# A nanobody against a TIGR03067 domain protein

The target was a TIGR03067 domain-containing protein from Bacteroidota. Its binding site spanned strands, loops and a short helical stretch, mixing hydrophobic side chains with charged and polar groups.

Target sequence: MKLLTFIAFLTISLNGQLPISTKVQQQLDGTWLPIRQEINGEQIPDKFLSIQKLILSGNDFSMTAESTDKGKFDYEERKMDIYVKEGANAGKHFTAIYKLENDLLTICYNLGGDSYPEAFDTSNQPLFFMSVFKRSTE

Starting nanobody: EVQLVESGGGLVQAGGSLRLFCAASGFTISKDGFAWLRQAPGKRREWVALITSTGKPYYADSVKDRFTISRDNAKNTVSLQMNSLKPEDTAIYFCARLQNMIPTLWGQGTQVTVSS

Predicted starting complex, target first:
């Protein structure tokens, strides 16, 4: 009786509790520092990046610049949805695409939240914002 | 309704000066950053100047020492003083609200034309 209940919970844990999305979240976890940002096809000068920090932990984010925005994000394959719960942008939803390559996290946002970007390109899209992050060393 | 409206554009001769204004309505500016960007015909929009919520200014190299960004929280405005204007400064100038450095609101723009 107790053993069967324990085996059932353990079986569920082993067979279905770690989907690919959970593994990708662990790869995204950490502190990320922007090294390049782009809006409407123009690179933002590096002097505007120095105060910015993105922290990802599970499905939680914290984005610090002049103040701190906090909230939740969902992701699949290459798409991300960002829901700001606290801070200057509280109540906003951003759609995005992302990629993780060679410890560089690239996120291309649609700040309008009404469609996903189709490429990592902000040209001719005034609400498209792209940020390339490097992982901070411990 | 929340909006930004730029004004103060016009035609000016090279070497002249012009002051742009960005008026915010529907919110108070005291906790936000602001940027001026410009777009010349056939060109992409480029950053010109930025001012933080605490009043710290930043400038693109092309306008440094000629342009001054400032804010007046009491009047709910941001301004751009443009001195020693050159023909290459000809553009539509846009004001942007920066909420935690994210450009979340744009004005419609004001035309600046610098004749040689």
């Amino acid at each position: 009786m107790k053993l069967l209940t324990f085996i059932a919970f353990l079986t569920i844990s082993l067979n279905g509790q770690l989907p690919i999305s959970t593994k990708v979240q662990q790869q995204l976890d950490g502190t990320w520092l922007p090294i390049r940002q782009e809006i409407n096809g123009e690179q933002i000068p590096d002097k505007f990046l120095s105060i910015q920090k993105l922290i990802l932990s599970g499905n939680d984010f914290s984005m610090t610049a002049e103040s701190t925005d906090k909230g939740k994000f969902d992701y699949e394959e290459r798409k991300m949805d960002i829901y700001v719960k606290e801070g200057a942008n509280a109540g906003k939803h951003f759609t995005a695409i992302y990629k993780l390559e060679n410890d560089l996290l690239t996120i291309c946002y649609n700040l309008g939240g009404d469609s996903y970007p189709e490429a990592f390109d902000t040209s001719n899209q005034p609400l498209f914002f792209m940020s390339v992050f490097k992982r901070s060393t411990e | 309704e929340v909006q930004l409206v730029e004004s103060g554009g016009g035609l000016v001769q090279a070497g002249g000066s012009l002051r742009l204004f960005c008026a915010a309505s529907g919110f108070t500016i005291s906790k936000d950053g602001f940027a001026w960007l410009r777009q010349a015909p056939g060109k992409r929009r480029e950053w010109v100047a930025l001012i933080t919520s605490t009043g710290k200014p930043y400038y693109a190299d092309s306008v440094k020492d000629r342009f001054t960004i400032s804010r007046d929280n009491a009047k709910n405005t941001v301004s751009l003083q443009m001195n020693s204007l050159k023909p290459e400064d000809t553009a539509i100038y846009f004001c942007a609200r920066l909420q935690n450095m994210i450009p979340t609101l744009w004005g419609q723009g004001t035309q600046v034309t610098v004749s040689s």

All structures and changes in binding described here were predicted, not measured. Numbering runs sequentially along each chain rather than following an antibody scheme. Each candidate was made from, and compared with, the best design so far, called the baseline. Mutated residues belong to the binder, and the partners they touch belong to the target.

## Alanine in place of Ser53, leucine in place of Asn100 and Pro103

In CDR2, Ser53 hydrogen-bonded to target Glu66. In CDR3, Asn100 bonded to the backbone of Met63, Ala65, Glu66 and Ser67, while Pro103 lay against Ile39, Leu111 and Phe129. The mutations loosened the binder's predicted hold.

The pose shifted, and Ala53 bonded to Glu66 through backbone alone. Leu100 touched Met63 and Asp69 but could not supply side-chain hydrogen bonds, and Leu103 found no steady partner. Either CDR3 loss could have contributed.

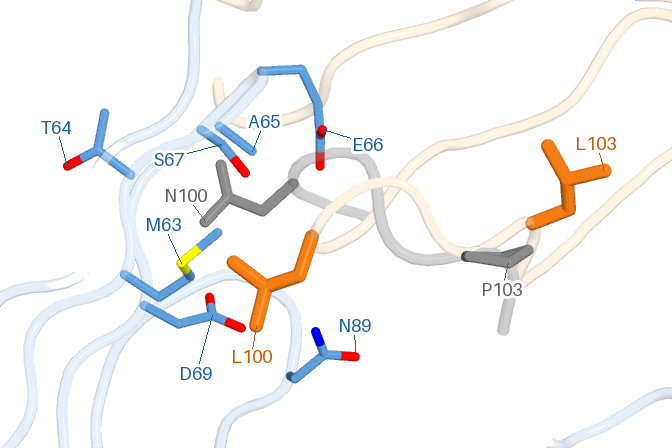
Leucines at 100 and 103 near target Met63 to Ser67 and Asp69, with old side chains gray, new ones orange and target residues blue. These views use one predicted model apiece and draw its polar contacts as dashes; the discussion ignores those that don't recur across predictions.

## Glutamate in place of Asp32, glycine in place of Tyr58, threonine in place of Asn100

Asp32 in CDR1 grazed target Glu66, Tyr58 in CDR2 rested on Phe48, and Asn100 held its backbone network. The computed outcome was negative for binding.

Glu32 had no steady contact, and Gly58 scarcely reached Phe48. Thr100 bonded to Asp69 and, through its backbone, Glu66, but did not reproduce the network. Lost packing and lost hydrogen bonds were both plausible costs.

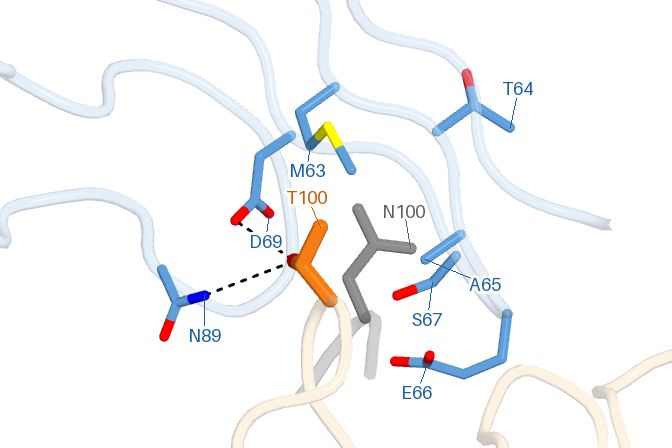
Threonine in place of Asn100, near target Met63 to Ser67 and Asp69.

## Histidine in place of Thr52, serine in place of Gln99

Thr52 in CDR2 leaned on target Glu66, and Gln99 in CDR3 hydrogen-bonded to Ala88, Asn89 and Lys92. Predicted binding stayed about level with the baseline.

His52 added bonds to the backbone of Ala65 and Glu66, while the shorter Ser99 kept only its backbone bond to Asn89 and some packing on Ala88. Gains and losses may have cancelled.

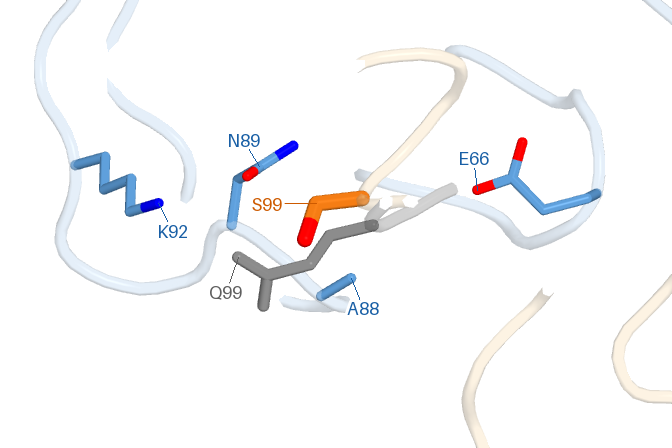
Serine in place of Gln99, with target Ala88, Asn89 and Lys92.

## Serine in place of Asp32, aspartate in place of Thr54

Asp32 and the CDR2 residue Thr54 each only brushed target Glu66. The modelled hold remained much as it was.

Although the pose shifted, neither new residue made steady contact, suggesting that these small polar side chains contributed little.

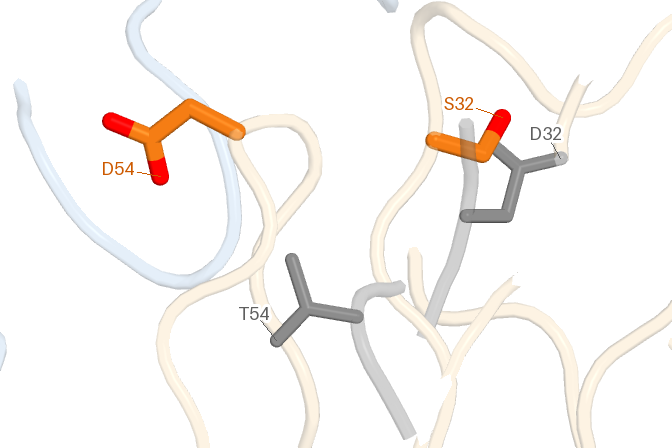
Serine at 32 and aspartate at 54, with no target residue close enough to draw.

## Asparagine in place of Gly33, Ser53 and Thr104

Gly33 in CDR1 hardly touched target Glu66, Ser53 bonded to it, and Thr104 in CDR3 skimmed Asn89 and Lys92. The computed effect on binding was unfavorable.

Asn33 bonded to Glu66, and Asn104 bonded to Asn89 and met Lys92. However, Asn53 lost contact, and the binder's Gln99 lost its bonds to Ala88 and Lys92. The new amides apparently displaced existing interactions instead of adding to them.

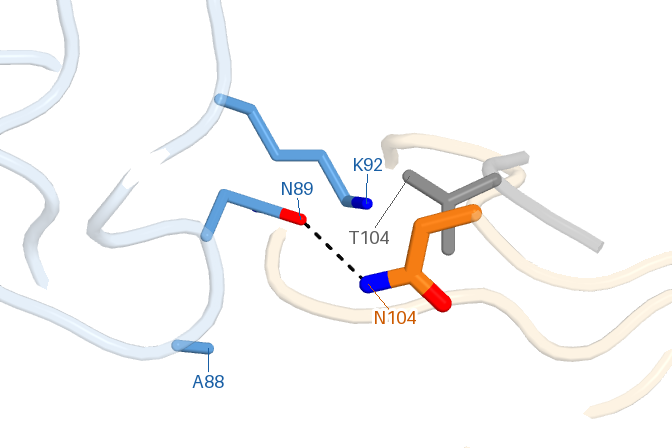
Asparagine in place of Thr104, with target Ala88, Asn89 and Lys92.

## Arginine in place of Ser53

Ser53 engaged target Glu66 through both backbone and side chain. Relative to the baseline, predicted binding was essentially unchanged.

Arg53 kept the backbone bond and lay along Glu66 without forming a salt bridge. Placing opposite charges near each other evidently did not guarantee a gain.

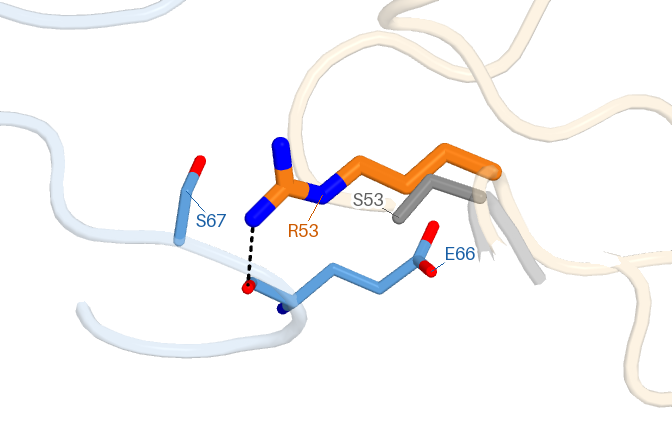
Arginine in place of Ser53, beside target Glu66 and Ser67.

## Asparagine in place of Thr54, isoleucine in place of Tyr58

Thr54 sat at the fringe of target Glu66, and Tyr58 covered Phe48. The predicted hold was about the same.

Asn54 remained marginal, while Ile58 touched both Lys47 and Phe48. An aliphatic side chain seemed able to replace the ring against this helical stretch.

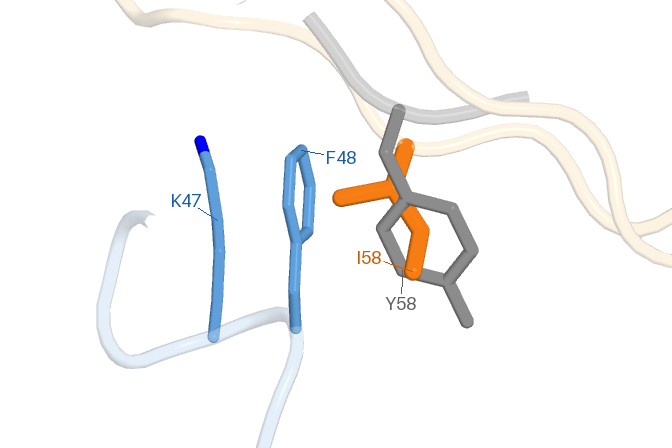
Isoleucine in place of Tyr58, with target Lys47 and Phe48.

## Phenylalanine in place of Gly33, histidine in place of Thr54, leucine in place of Tyr59

Gly33 and Thr54 grazed target Glu66, and the backbone of Tyr59 in CDR2 bonded to Lys47. The computed outcome went against binding.

Phe33 reached Phe48 and Glu66, but His54 and Leu59 had no steady partners. The binder's Gln99, Asn100 and Met101 each lost an interaction, perhaps because a ring where glycine had been disturbed CDR3.

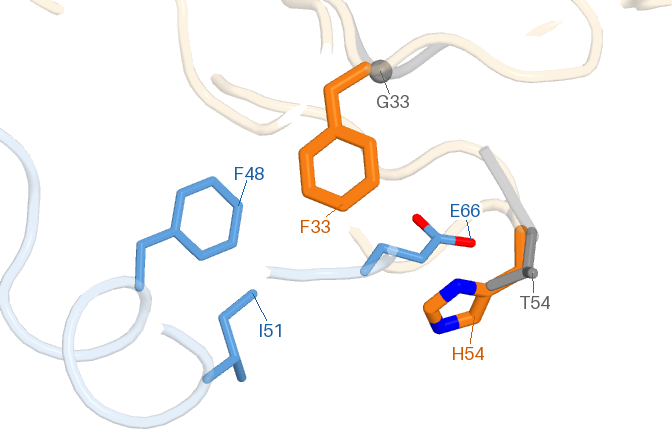
Phenylalanine at 33 and histidine at 54, with target Phe48, Ile51 and Glu66.

## Serine in place of Met101 and Ile102

In CDR3, Met101 packed against target Ala65 and Glu66, and Ile102 against Leu111. Predicted binding deteriorated.

Ser101 bonded to Gln52 and Glu66 and touched Phe48, while Ser102 still met Leu111. These small polar groups probably could not make up for the hydrophobic bulk removed.

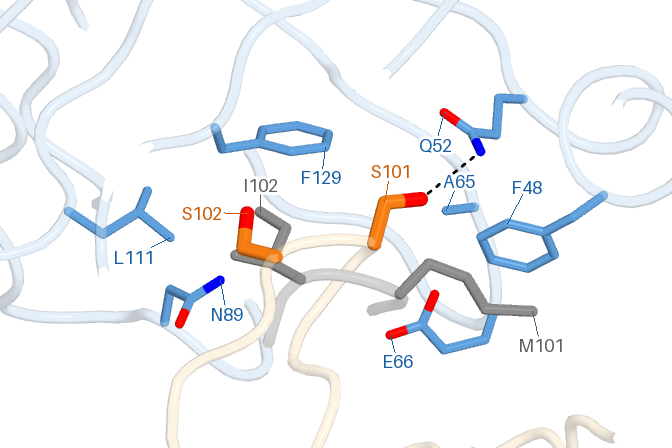
Serines at 101 and 102, with target Phe48, Gln52, Ala65, Glu66 and Leu111.

## Arginine in place of Gly33, threonine in place of Gln99

Gly33 lay just within reach of target Glu66, and Gln99 bonded to Ala88, Asn89 and Lys92. The predicted hold became far looser.

No reliable pose emerged, so contacts could not explain the result. Crowding at 33 was one possibility, since every candidate that replaced this glycine fared worse, though always with other mutations present.

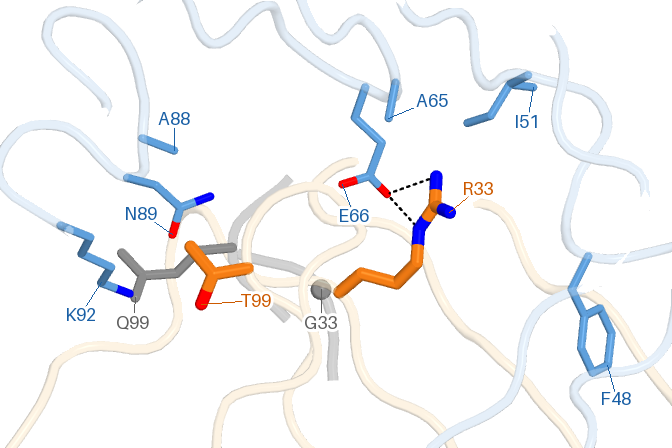
Arginine at 33 and threonine at 99, with target Phe48, Glu66, Ala88, Asn89 and Lys92.

## Tyrosine in place of Asp32

Asp32 made only glancing contact with target Glu66. The computed outcome was positive for binding, and this candidate became the baseline.

Tyr32 settled against Ala88. The pose shifted, bringing the binder's Leu50 and Tyr58 onto target Ile51 and leaving Ser53 bonded to Glu66 backbone to backbone. The ring probably supplied packing that aspartate, glutamate and serine could not, and removing a negative charge near Glu66 was unlikely to be the whole explanation, since serine had done that too.

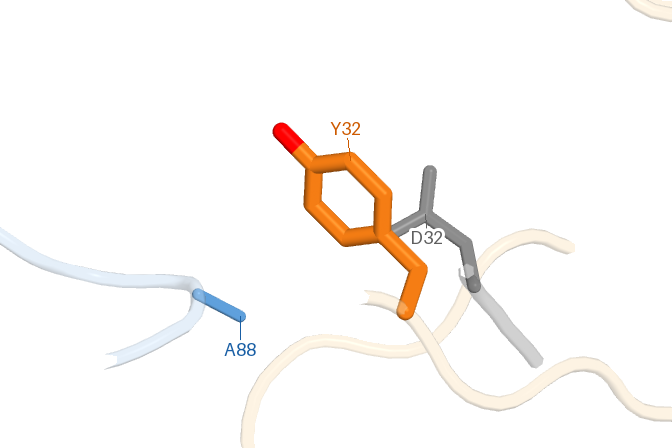
Tyrosine in place of Asp32, with target Ala88.

## Arginine in place of Lys31 and Thr52, lysine in place of Ser53

Lys31 in CDR1 brushed target Ser67 and Ala88, Thr52 leaned on Glu66, and Ser53 shared a backbone bond with it. Predicted binding deteriorated sharply.

Arg52 formed a salt bridge with Glu66 and Lys53 lay against it, while Arg31 had no steady contact. The pose moved, and the recently gained packing on Ala88 and Ile51 disappeared. The salt bridge seemingly did not compensate.

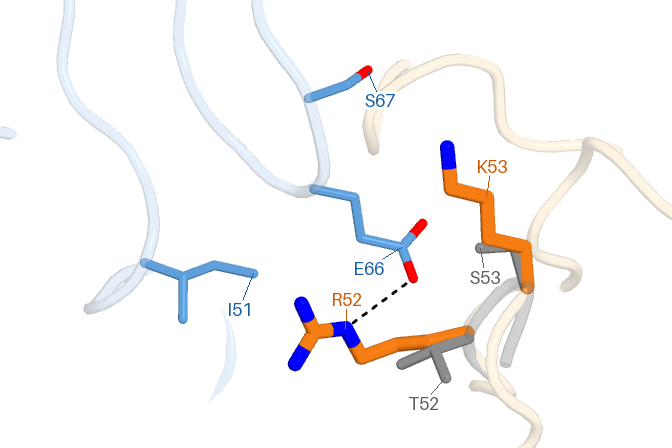
Arginine at 52 and lysine at 53 near target Ile51, Glu66 and Ser67, with the old binder laid onto the new pose.

## Serine in place of Tyr58

Tyr58 now touched both target Phe48 and Ile51. The modelled hold stayed roughly where it was.

Ser58 retained Phe48 but not Ile51, while the binder's Met101 gained contact with Phe129. The aromatic ring appeared dispensable.

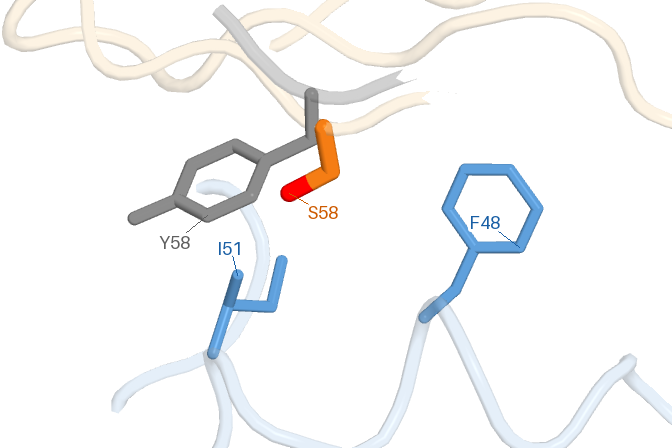
Serine in place of Tyr58, with target Phe48 and Ile51.

## Leucine in place of Tyr58, histidine in place of Asn100

Tyr58 spanned target Phe48 and Ile51, whereas Asn100 in this baseline had only a bond from its backbone to Glu66. The computed outcome was strongly positive for binding, and both mutations were carried forward.

Leu58 preserved both contacts. His100 kept the backbone bond and packed against Met63, Leu111 and Phe129, and the binder's Lys56 reached Ile51. Better filling of hydrophobic surface was a likely reason, but neither mutation was tested alone.

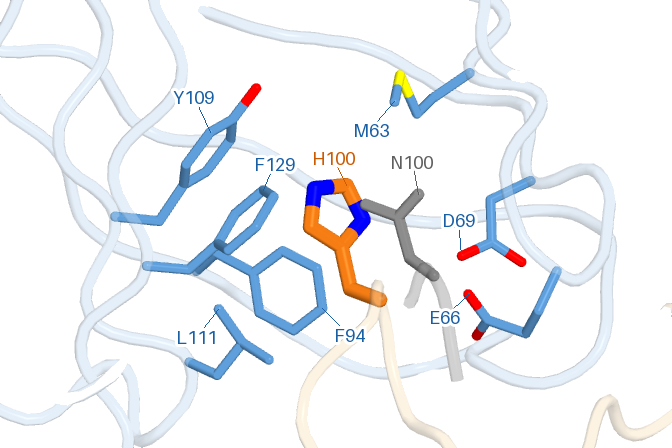
Histidine in place of Asn100, with target Met63, Glu66, Leu111 and Phe129.

## Asparagine in place of Ser53, arginine in place of Lys56

Ser53 bonded to the backbone of target Glu66 and touched Ser67, while Lys56 in CDR2 rested on Ile51. Predicted binding showed no clear change.

Both replacements reproduced those contacts, as might be expected of a main-chain bond and an exchange of long basic side chains.

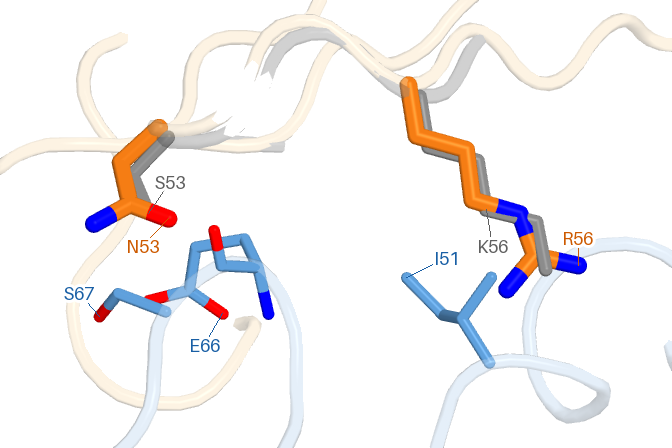
Asparagine at 53 and arginine at 56, with target Ile51, Glu66 and Ser67.

## Tryptophan in place of Tyr59, phenylalanine in place of Leu98

Tyr59 only skimmed target Lys47 and Phe48, and Leu98 in CDR3 lay against Glu66. The predicted hold loosened greatly.

Trp59 made a backbone bond to Lys47, and Phe98 still met Glu66. The binder's Asp61 lost packing on Lys47, and its Met101 on Ile44. The larger rings may have fitted poorly, but the contacts did not account for so large a decline.

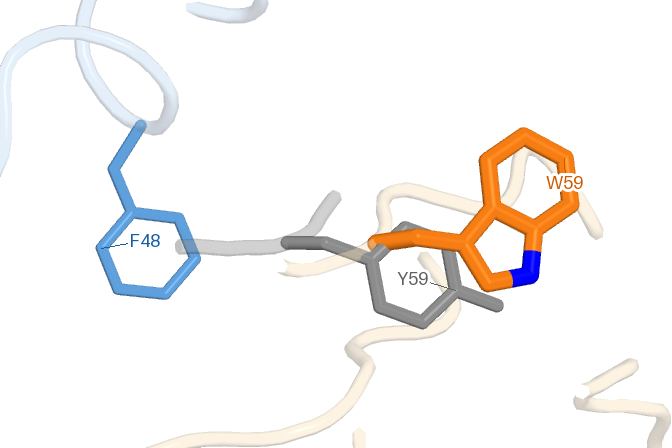
Tryptophan in place of Tyr59, with target Phe48.

## Threonine in place of Lys31, asparagine in place of Ser53 and His100

Lys31 touched target Ala88, Ser53 engaged Glu66 and Ser67, and His100 packed against Met63, Leu111 and Phe129. The computed outcome favored binding, and all three mutations entered the baseline.

Thr31 merely grazed Ser67, and Asn53 kept the serine's contacts. The restored Asn100 bonded to the backbone of Met63 and Ser67, which it had not done just before histidine replaced it. The binder's Gln99 also regained Ala88. This recovered polar network may have outweighed the lost packing, although no mutation was isolated.

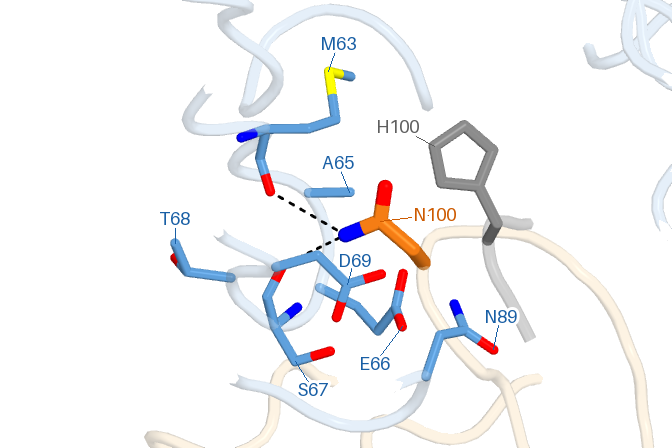
Asparagine in place of His100, with target Met63, Glu66, Ser67 and Asp69.

## Glutamate in place of Asn100

Asn100 hydrogen-bonded to target Met63, Glu66 and Ser67 and lay against Asp69. Predicted binding deteriorated steeply.

Glu100 kept the backbone bond to Glu66 and touched Phe94, but lost the bonds to Met63 and Ser67. A carboxylate cannot donate hydrogen bonds as an amide does, and this one sat close to Asp69. Lost bonding and charge repulsion probably acted together.

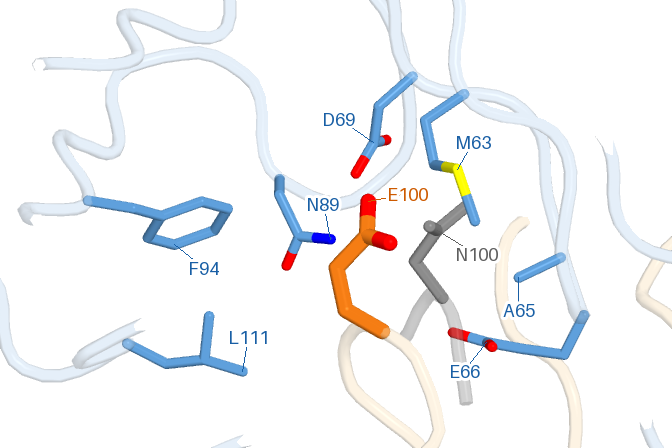
Glutamate in place of Asn100, with target Met63, Glu66, Asp69 and Phe94.

## The resulting design and the target's preferences

The best design carried Thr31, Tyr32, Asn53 and Leu58, with Asn100 restored. Its predicted binding was far better than that of the starting nanobody, and its interface was modelled with confidence.

Final nanobody: EVQLVESGGGLVQAGGSLRLFCAASGFTISTYGFAWLRQAPGKRREWVALITNTGKPLYADSVKDRFTISRDNAKNTVSLQMNSLKPEDTAIYFCARLQNMIPTLWGQGTQVTVSS

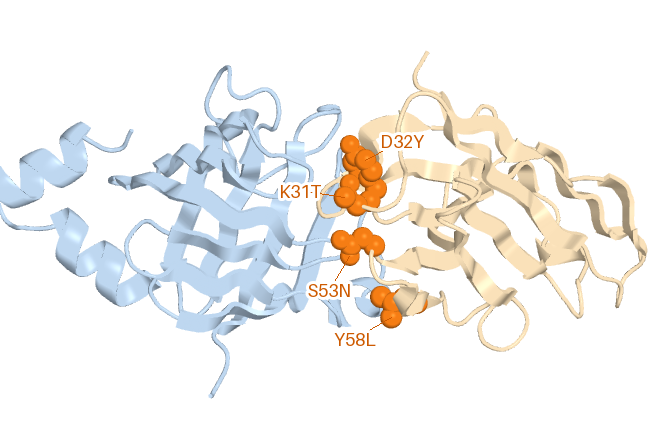
The final complex, with the target pale blue, the binder pale orange and side chains that differ from the start as orange spheres.

The predictions favored a neutral side chain at binder position 100: asparagine bonding to the backbone of target Met63 and Ser67, or histidine packing nearby. They also favored hydrophobic bulk beside it, with Met101 against target Ile44, Gln52 and Ala65, and Ile102 against Ile39, Leu111 and Phe129. At the target's Ala88–Asn89 loop, Gln99 supplied hydrogen bonds, and tyrosine at 32 gave the only predicted gain traceable to a single mutation.

The binder's Trp47, Leu50 and Leu58 covered target Phe48, and its Asp61 formed a salt bridge with Lys47. Position 58 tolerated several side chains, as did 53, which bonded to target Glu66 through its backbone.

Above all, the predictions argued against a negative charge at 100, beside target Asp69. Less certainly, because these mutations came in groups, they disfavored replacing Gly33 or Pro103, shrinking 101 and 102 to serine, enlarging 59 and 98 together, and clustering basic residues around target Glu66.